# Redesigning a nanobody against an Actinomycetes thioesterase

The target, a thioesterase from Actinomycetes: MTHRDAFNAALAHLVPQAHRMGVRAVELEPGRIACRVPLDGNGNHIGTMYAGVLFTVAEVLGGGICLPSFDLTRYYPVVRSVRIDFTKPARTDVVAEAALDGIEAIRTEVQAHGRADFTLNATLRDTTGIVVASTEGAYQLRAR

The starting nanobody, numbered sequentially along its chain: EVQLVESGGGLVQAGGSLRLSCVASGINIDNSWLAWYRQPPGNERDWVATIFLDLTYYADSVKGRFTVSRDNAKNTLYLQMNSLEPEDTATYYCWDVKHDIWGQGTLVTVSS

Folding the sequences together gives this model.
């Protein structure tokens, strides 16, 4: 079972509202994550994707990206803040993707001090590849 | 240097098929957002299809007739075009979205 498949199998339990929106990972590897969300069922009154859904597909990346790299029986991720900029209307399904550098530094810090901060910036694209939103996310990995 | 080179265009009768290729160099296409666009004579460039990982998307006008795929070992993107119509006549371009790199295009002419 891949990390992607494990995340998707657990999503209904871990983040039920994201699961109901249809959020799923399409890539999950050490330092890389991409999740998609459908437009169908998630539109606003103008027929574009509701801003809260765009926020959700981006926000879940912070927890998901931890799965391949950290022992989540010992540590858990939390979101500290997320800034989202909406740059173009989202009229299709959307994919949010992010990369994380410095995994070993994060691991060392959380082992030594019980917590480690990290930043995750996401790009959200429509099905034609056009950027519709971006995020700057501040997260923390914490010892249980 | 990042380069995309399209090939496989030509003259085909309506109802026929063509397969376009886009060979990438200087990048690995495994994780790339890759798209096909087409520019009909005297018109703007139109989106045709996108592939990213196992996700594929198609414009309504080509759904069921065109298939986008890739061969990572050959670093090549494909567009299989079946049931071609005169309205499919265009120069076809591949686009690597993240690097914002376009190929030079390959001409497809569909005669009635």
């Amino acid at each position: 079972m891949t990390h992607r498949d494990a995340f998707n199998a657990a999503l209904a339990h871990l983040v039920p509202q994201a699961h109901r929106m249809g959020v799923r990972a399409v890539e999950l590897e050490p330092g890389r994550i991409a999740c998609r969300v459908p437009l169908d069922g998630n539109g606003n009154h103008i027929g574009t994707m509701y801003a809260g859904v765009l926020f959700t597909v981006a926000e879940v990346l912070g927890g998901g990206i931890c799965l391949p790299s950290f022992d989540l029986t010992r540590y858990y991720p939390v979101v500290r803040s997320v800034r989202i900029d909406f740059t173009k209307p989202a009229r299709t399904d959307v994919v949010a993707e992010a990369a994380l550098d410095g995994i070993e530094a994060i691991r060392t810090e959380v082992q030594a001090h019980g917590r480690a901060d990290f930043t995750l910036n996401a790009t959200l694209r429509d099905t034609t590849g056009i950027v519709v939103a971006s995020t700057e996310g501040a997260y923390q990995l914490r010892a249980r | 240097e990042v380069q995309l080179v399209e090939s496989g265009g030509g003259l085909v009768q309506a109802g026929g098929s063509l397969r376009l290729s886009c060979v990438a160099s200087g990048i690995n296409i495994d994780n790339s957002w890759l798209a096909w666009y087409r520019q009909p004579p005297g018109n703007e460039r139109d989106w045709v299809a996108t592939i990213f990982l196992d996700l594929t998307y198609y414009a309504d006008s080509v759904k069921g007739r065109f298939t986008v795929s890739r061969d990572n070992a050959k670093n090549t993107l494909y567009l299989q075009m079946n049931s071609l119509e005169p309205e499919d006549t265009a120069t076809y371009y591949c686009w690597d979205v993240k690097h914002d790199i376009w190929g030079q295009g390959t001409l497809v002419t569909v005669s009635s």

All structures and outcomes here are computed predictions of the binding interface, not measurements.

Round 1. Two CDR2 substitutions came first, T50→V and L53→V. T50 had hydrogen-bonded to the backbone of target T127, and L53 had rested against target V26 and E27. The variant ranked far lower than the starting design and could not be placed reliably on the target. Valine lacks threonine's hydroxyl and reaches less far than leucine, so either change could have been responsible.

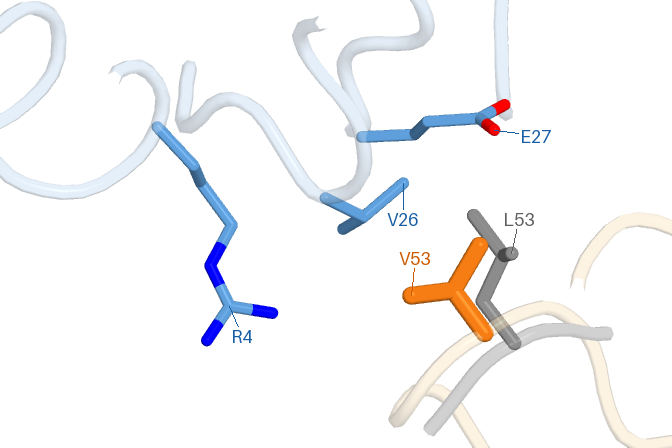
L53→V near target R4, V26 and E27, with the old side chain in gray, the new one in orange and target residues in blue. Each close-up shows one of several predicted models, with close polar atoms joined by dashes; the text goes by what most predictions agree on, which may be fewer bonds.

Round 2. T50→R, F52→Y, D54→N and K98→R were made together. Besides T50's hydrogen bond, the old residues supplied F52's packing on target A34 and V95, and salt bridges from D54 to target R4 and from K98 to target E97. The set was predicted to impair binding severely, and its docking was uncertain. Crowding at position 50 or the lost charge at 54 may have contributed.

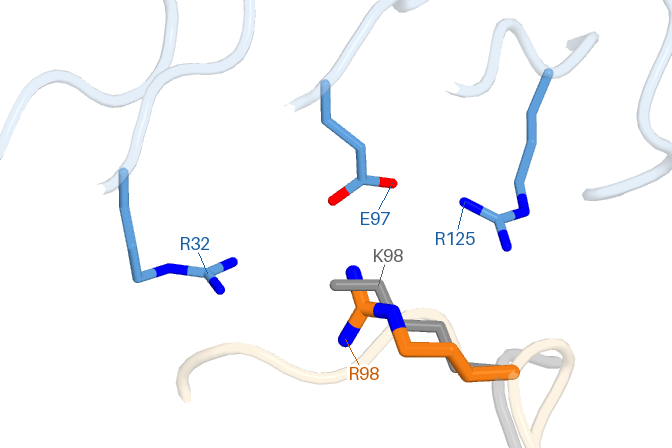
K98→R, laid onto the earlier design's pose, with target R32, E97 and R125.

Round 3. The starting design next received N31→S, T50→V, L55→V and Y57→W. In CDR1, N31 had only grazed target R32, while in CDR2, L55 lay against target V26 and both T50 and Y57 met target T127. This variant ranked much lower, with no dependable placement. It shared the loss of T50's hydroxyl with both earlier rounds, which was suggestive but did not isolate a cause.

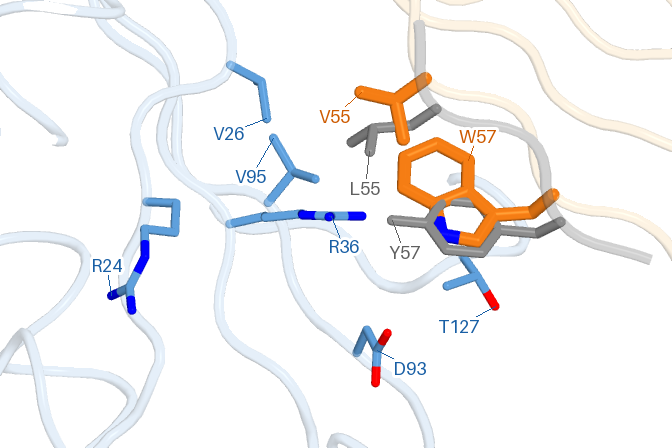
Y57→W and L55→V beside target R24, V26, R36, D93, V95 and T127.

Round 4. F52→E, D54→F, L55→Y and Y57→R recast CDR2 residues that had touched target A34 and V95, R4, V26 and T127, respectively. Predicted binding fell sharply, and the complex was poorly defined. Putting a charge against a nonpolar patch while removing the acid opposite R4 plausibly mismatched both surfaces.

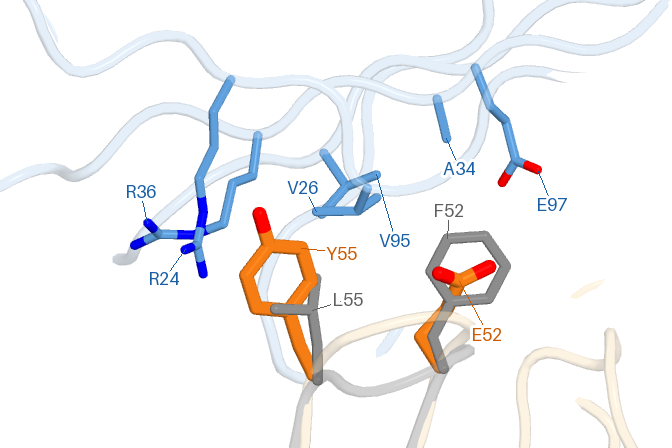
F52→E and L55→Y, laid onto the earlier design's pose, among target R24, V26, A34, R36, V95 and E97.

Round 5. Y57→N alone replaced the CDR2 ring that leaned on target T127. The design ranked lower, and its position on the target became uncertain. Small, polar asparagine probably could not cover the surface that tyrosine had.

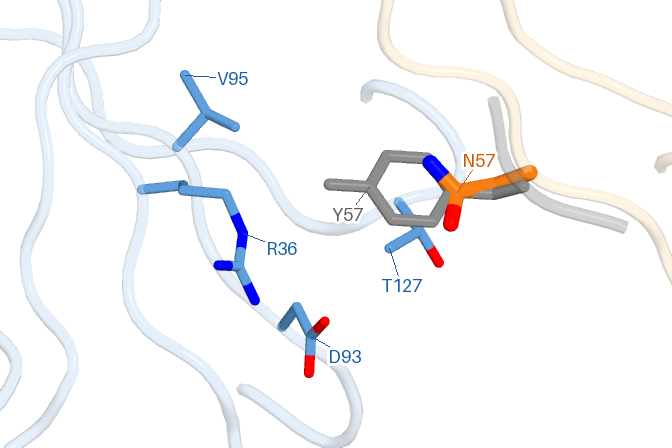
Y57→N with target R36, D93, V95 and T127.

Round 6. W33→Q was paired with L55→H. W33, in CDR1, had packed against target V95, R125 and G129 and hydrogen-bonded to target E97, while L55 touched target V26. The pair was predicted to impair binding greatly, leaving no trustworthy pose. Both changes made a hydrophobic contact more polar, a likely cost that could not be divided between them.

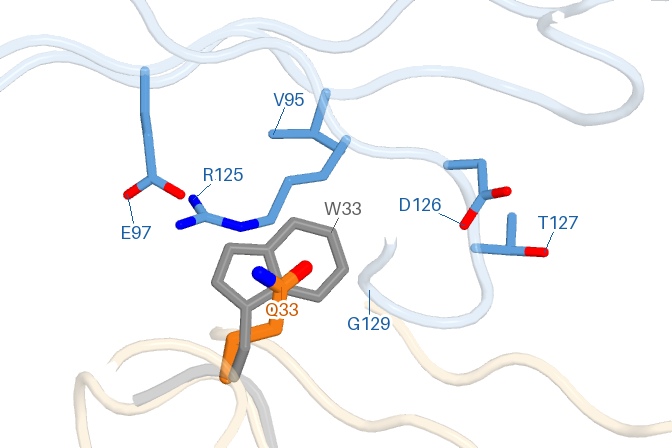
W33→Q, laid onto the earlier design's pose, near target V95, E97, R125, D126, T127 and G129.

Round 7. N31→R and D54→E changed the residue that brushed target R32 and the one that paired with target R4. The variant ranked higher and became the best design so far. R31 formed a salt bridge with target E27 and packed against R32, despite their like charges, while E54 kept the bridge to R4. The added charge pair was a plausible source of the gain, though glutamate's longer reach may also have helped.

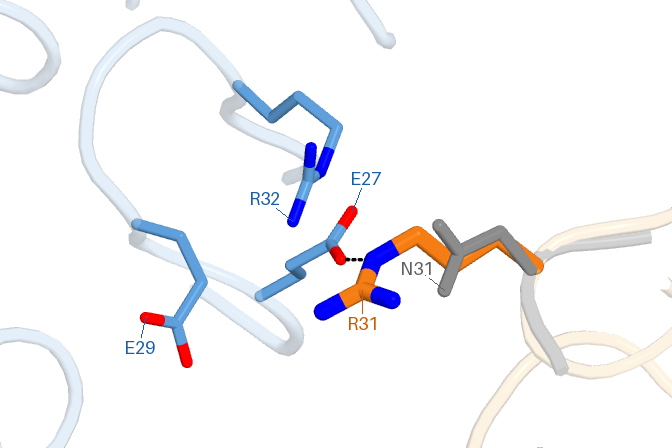
N31→R facing target E27, E29 and R32.

Round 8. That design received R31→K, F52→L, E54→M and Y57→I. R31 and E54 had bridged to target E27 and R4, F52 had contacted target A34, V95 and E97, and Y57 had covered target T127. The result ranked far lower and had no clear binding mode. Losing two aromatic rings and an acid may have removed too much at once.

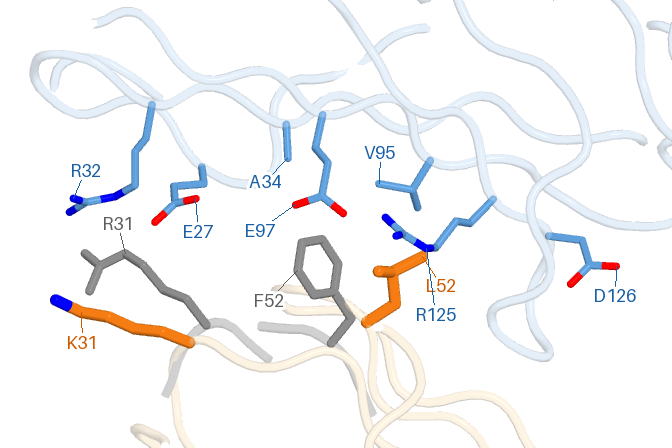
R31→K and F52→L, laid onto the earlier design's pose, with target E27, R32, A34, V95, E97, R125 and D126.

Round 9. R31→N and E54→D restored the original residues opposite target E27 and R4. They came with Y57→F, against target T127, and N28→T, at a CDR1 position with no stable contact. The combination ranked lower than the round 7 design. N31 only skimmed E27 and D54 no longer held R4, whereas F57 packed on target R36 as well as T127. The missing salt bridges seemed a likelier cause than the missing tyrosine hydroxyl.

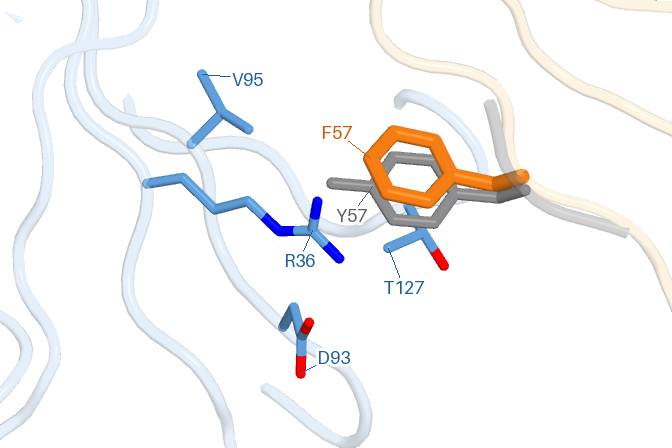
Y57→F next to target R36, D93, V95 and T127.

Round 10. K98→R was made alone in CDR3, where the lysine had no lasting target contact in the round 7 design. It was predicted to improve binding greatly and was carried forward. R98 formed a salt bridge with target E97, probably helped by arginine's broad guanidinium group, which can donate several hydrogen bonds. Elsewhere, R31 added a bridge to target E29 and stopped packing on target R32, and framework Y37 hydrogen-bonded to the backbone of target T128. W33 traded its hydrogen bond to E97 for packing and left target G129. The same substitution had been in round 2, where its companions presumably masked any benefit.

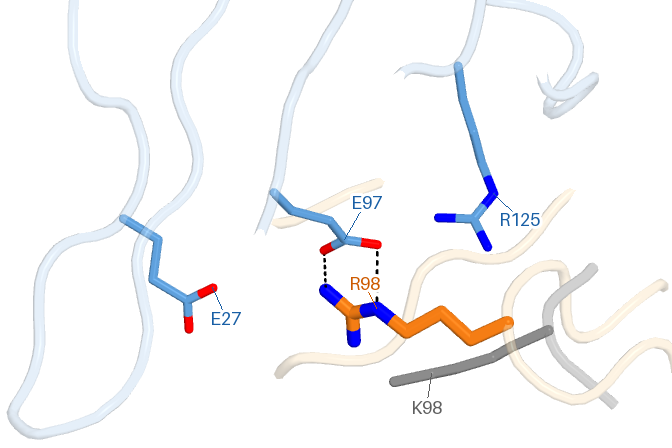
K98→R with target E27, E97 and R125.

Round 11. V97→D put an acid in place of the CDR3 valine that sat against target R125 and G129. It ranked far lower than the best design so far. D97 did form a salt bridge with R125, but the R31 bridge to target E29 and the Y37 bond to target T128 disappeared, and W33 returned to its earlier contacts. The new charge pair may not have repaid the cost of stripping water from a carboxylate in a snug site.

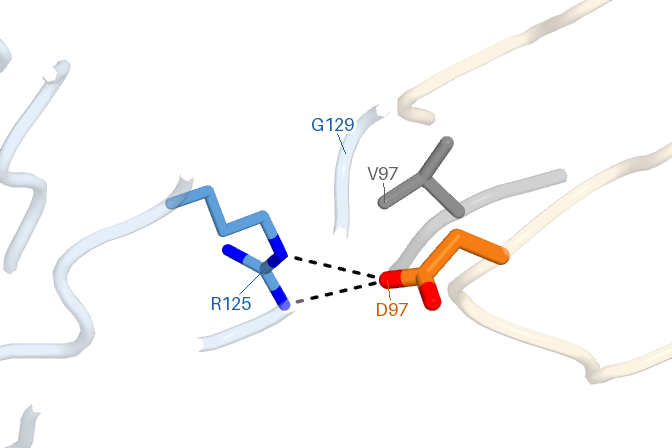
V97→D beside target R125 and G129.

Round 12. V97→A shortened the same side chain against target R125 and G129. The ranking was essentially unchanged, and valine stayed. A97 touched only G129, while the binder's W33 picked up G129 and its W95 picked up target I130, among other small shifts. This suggested that aspartate's trouble had been its charge more than the loss of valine's packing.

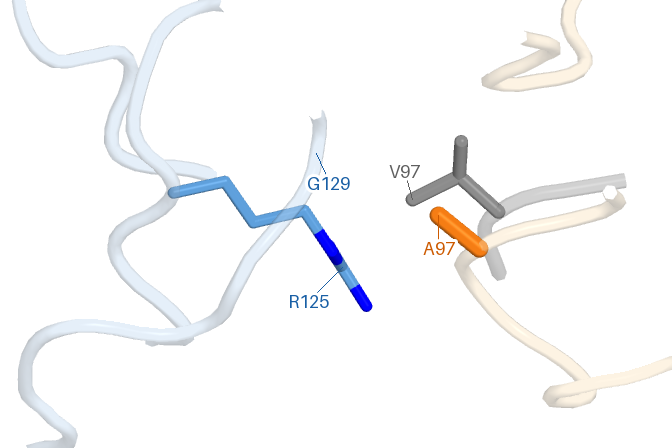
V97→A beside target R125 and G129.

Round 13. R31→Y, T50→E, F52→M and R98→K came together. R31 had bridged to target E27 and E29, T50 had bonded to target T127, F52 had covered target A34 and V95, and R98 had paired with target E97. The variant ranked far lower, with no reliable docking. Undoing round 10 probably hurt, and glutamate may have fitted poorly against the target's backbone.

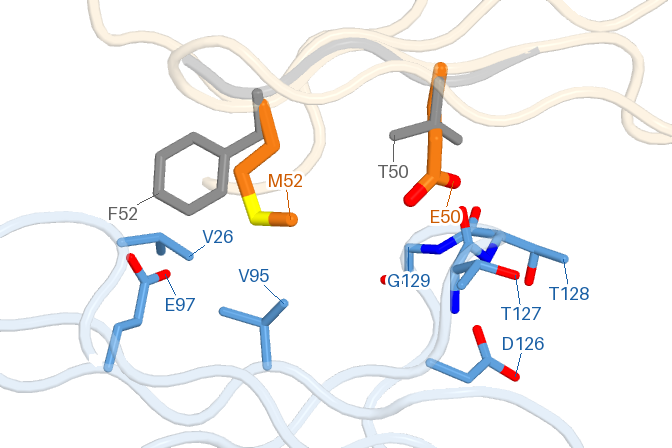
F52→M and T50→E, laid onto the earlier design's pose, near target V26, V95, E97, D126, T127, T128 and G129.

Round 14. R31→M, E54→K, Y57→M and R98→K altered the partners of target E27 and E29, R4, T127 and E97, respectively. The modelled effect was a large loss of binding, and the pose was unresolved. All three salt-bridging positions had changed, and a lysine at 54 would be expected to repel R4.

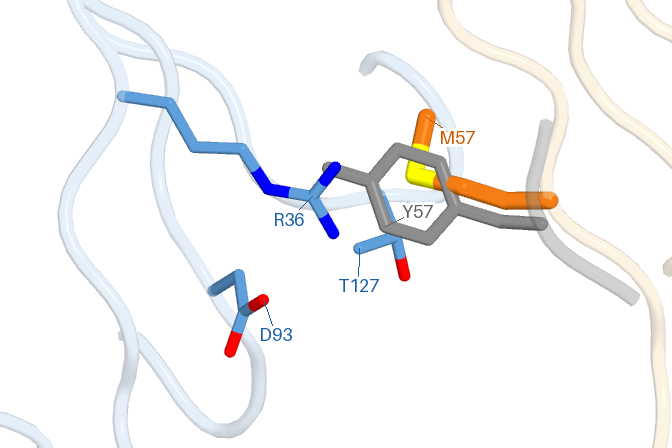
Y57→M with target R36, D93 and T127.

Round 15. W33→F was combined with V97→A. W33 had been packing on target V95, E97 and R125, and V97 on target R125 and G129. The pair ranked about level with the round 10 design and was not kept. F33 contacted V95, R125 and G129, and A97 touched G129. A single aromatic ring therefore appeared sufficient at position 33.

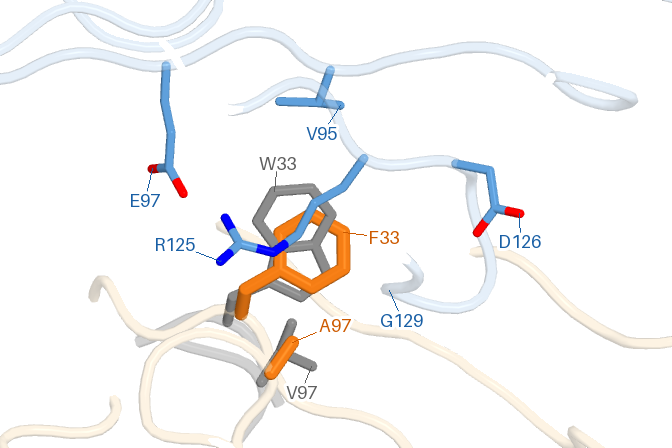
W33→F and V97→A among target V95, E97, R125, D126 and G129.

Round 16. W33→F and V97→A, around target V95, R125 and G129, were joined by I29→V and S32→A, at CDR1 positions with no persistent target contact. This set ranked higher than the round 10 design and was kept. F33 and A97 made the same contacts as in round 15, and neither V29 nor A32 engaged the target. The comparison pointed to one or both of those two additions, perhaps through the loop's shape, but the contacts did not explain the gain.

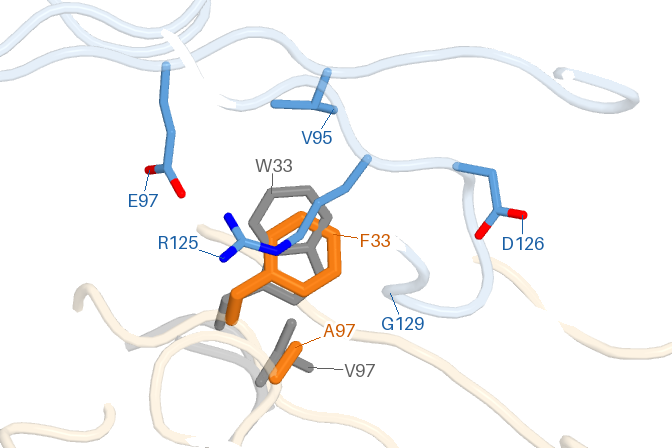
W33→F and V97→A with target V95, E97, R125, D126 and G129.

The round 16 design was the best overall, ranking far higher than the start with a confidently predicted interface. It carried I29→V, N31→R, S32→A, W33→F, D54→E, V97→A and K98→R.

Its sequence: EVQLVESGGGLVQAGGSLRLSCVASGINVDRAFLAWYRQPPGNERDWVATIFLELTYYADSVKGRFTVSRDNAKNTLYLQMNSLEPEDTATYYCWDARHDIWGQGTLVTVSS

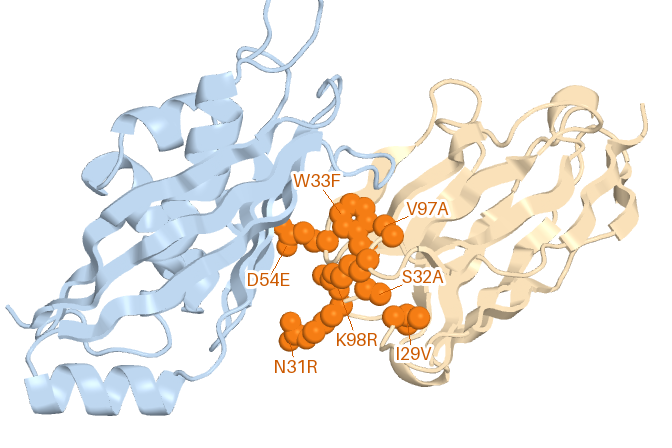
The whole final complex, with the target in pale blue, the binder in pale orange and side chains that differ from the start as orange spheres.

Against this target, the predictions favor a packed center supported by three salt bridges. Arginine at binder position 98, facing target E97, had the clearest support. Arginine at 31, facing target E27, and glutamate at 54, facing target R4, helped as a pair.

In the center, they favor aromatic residues at binder positions 33 and 52 over target V95, a ring at 57 against target T127, and valine or alanine at 97 against target G129. The best design also kept L53 and L55 on target V26. It held the target's T127–I130 loop with backbone hydrogen bonds from Y37 and T50 and packing from W47 and W95.

The clearest things to avoid are aspartate at binder position 97, even with target R125 in reach, and asparagine at 57. Every variant that replaced T50 or F52, or removed the acid at 54, also ranked far lower, but each carried other substitutions, so those cautions are less certain.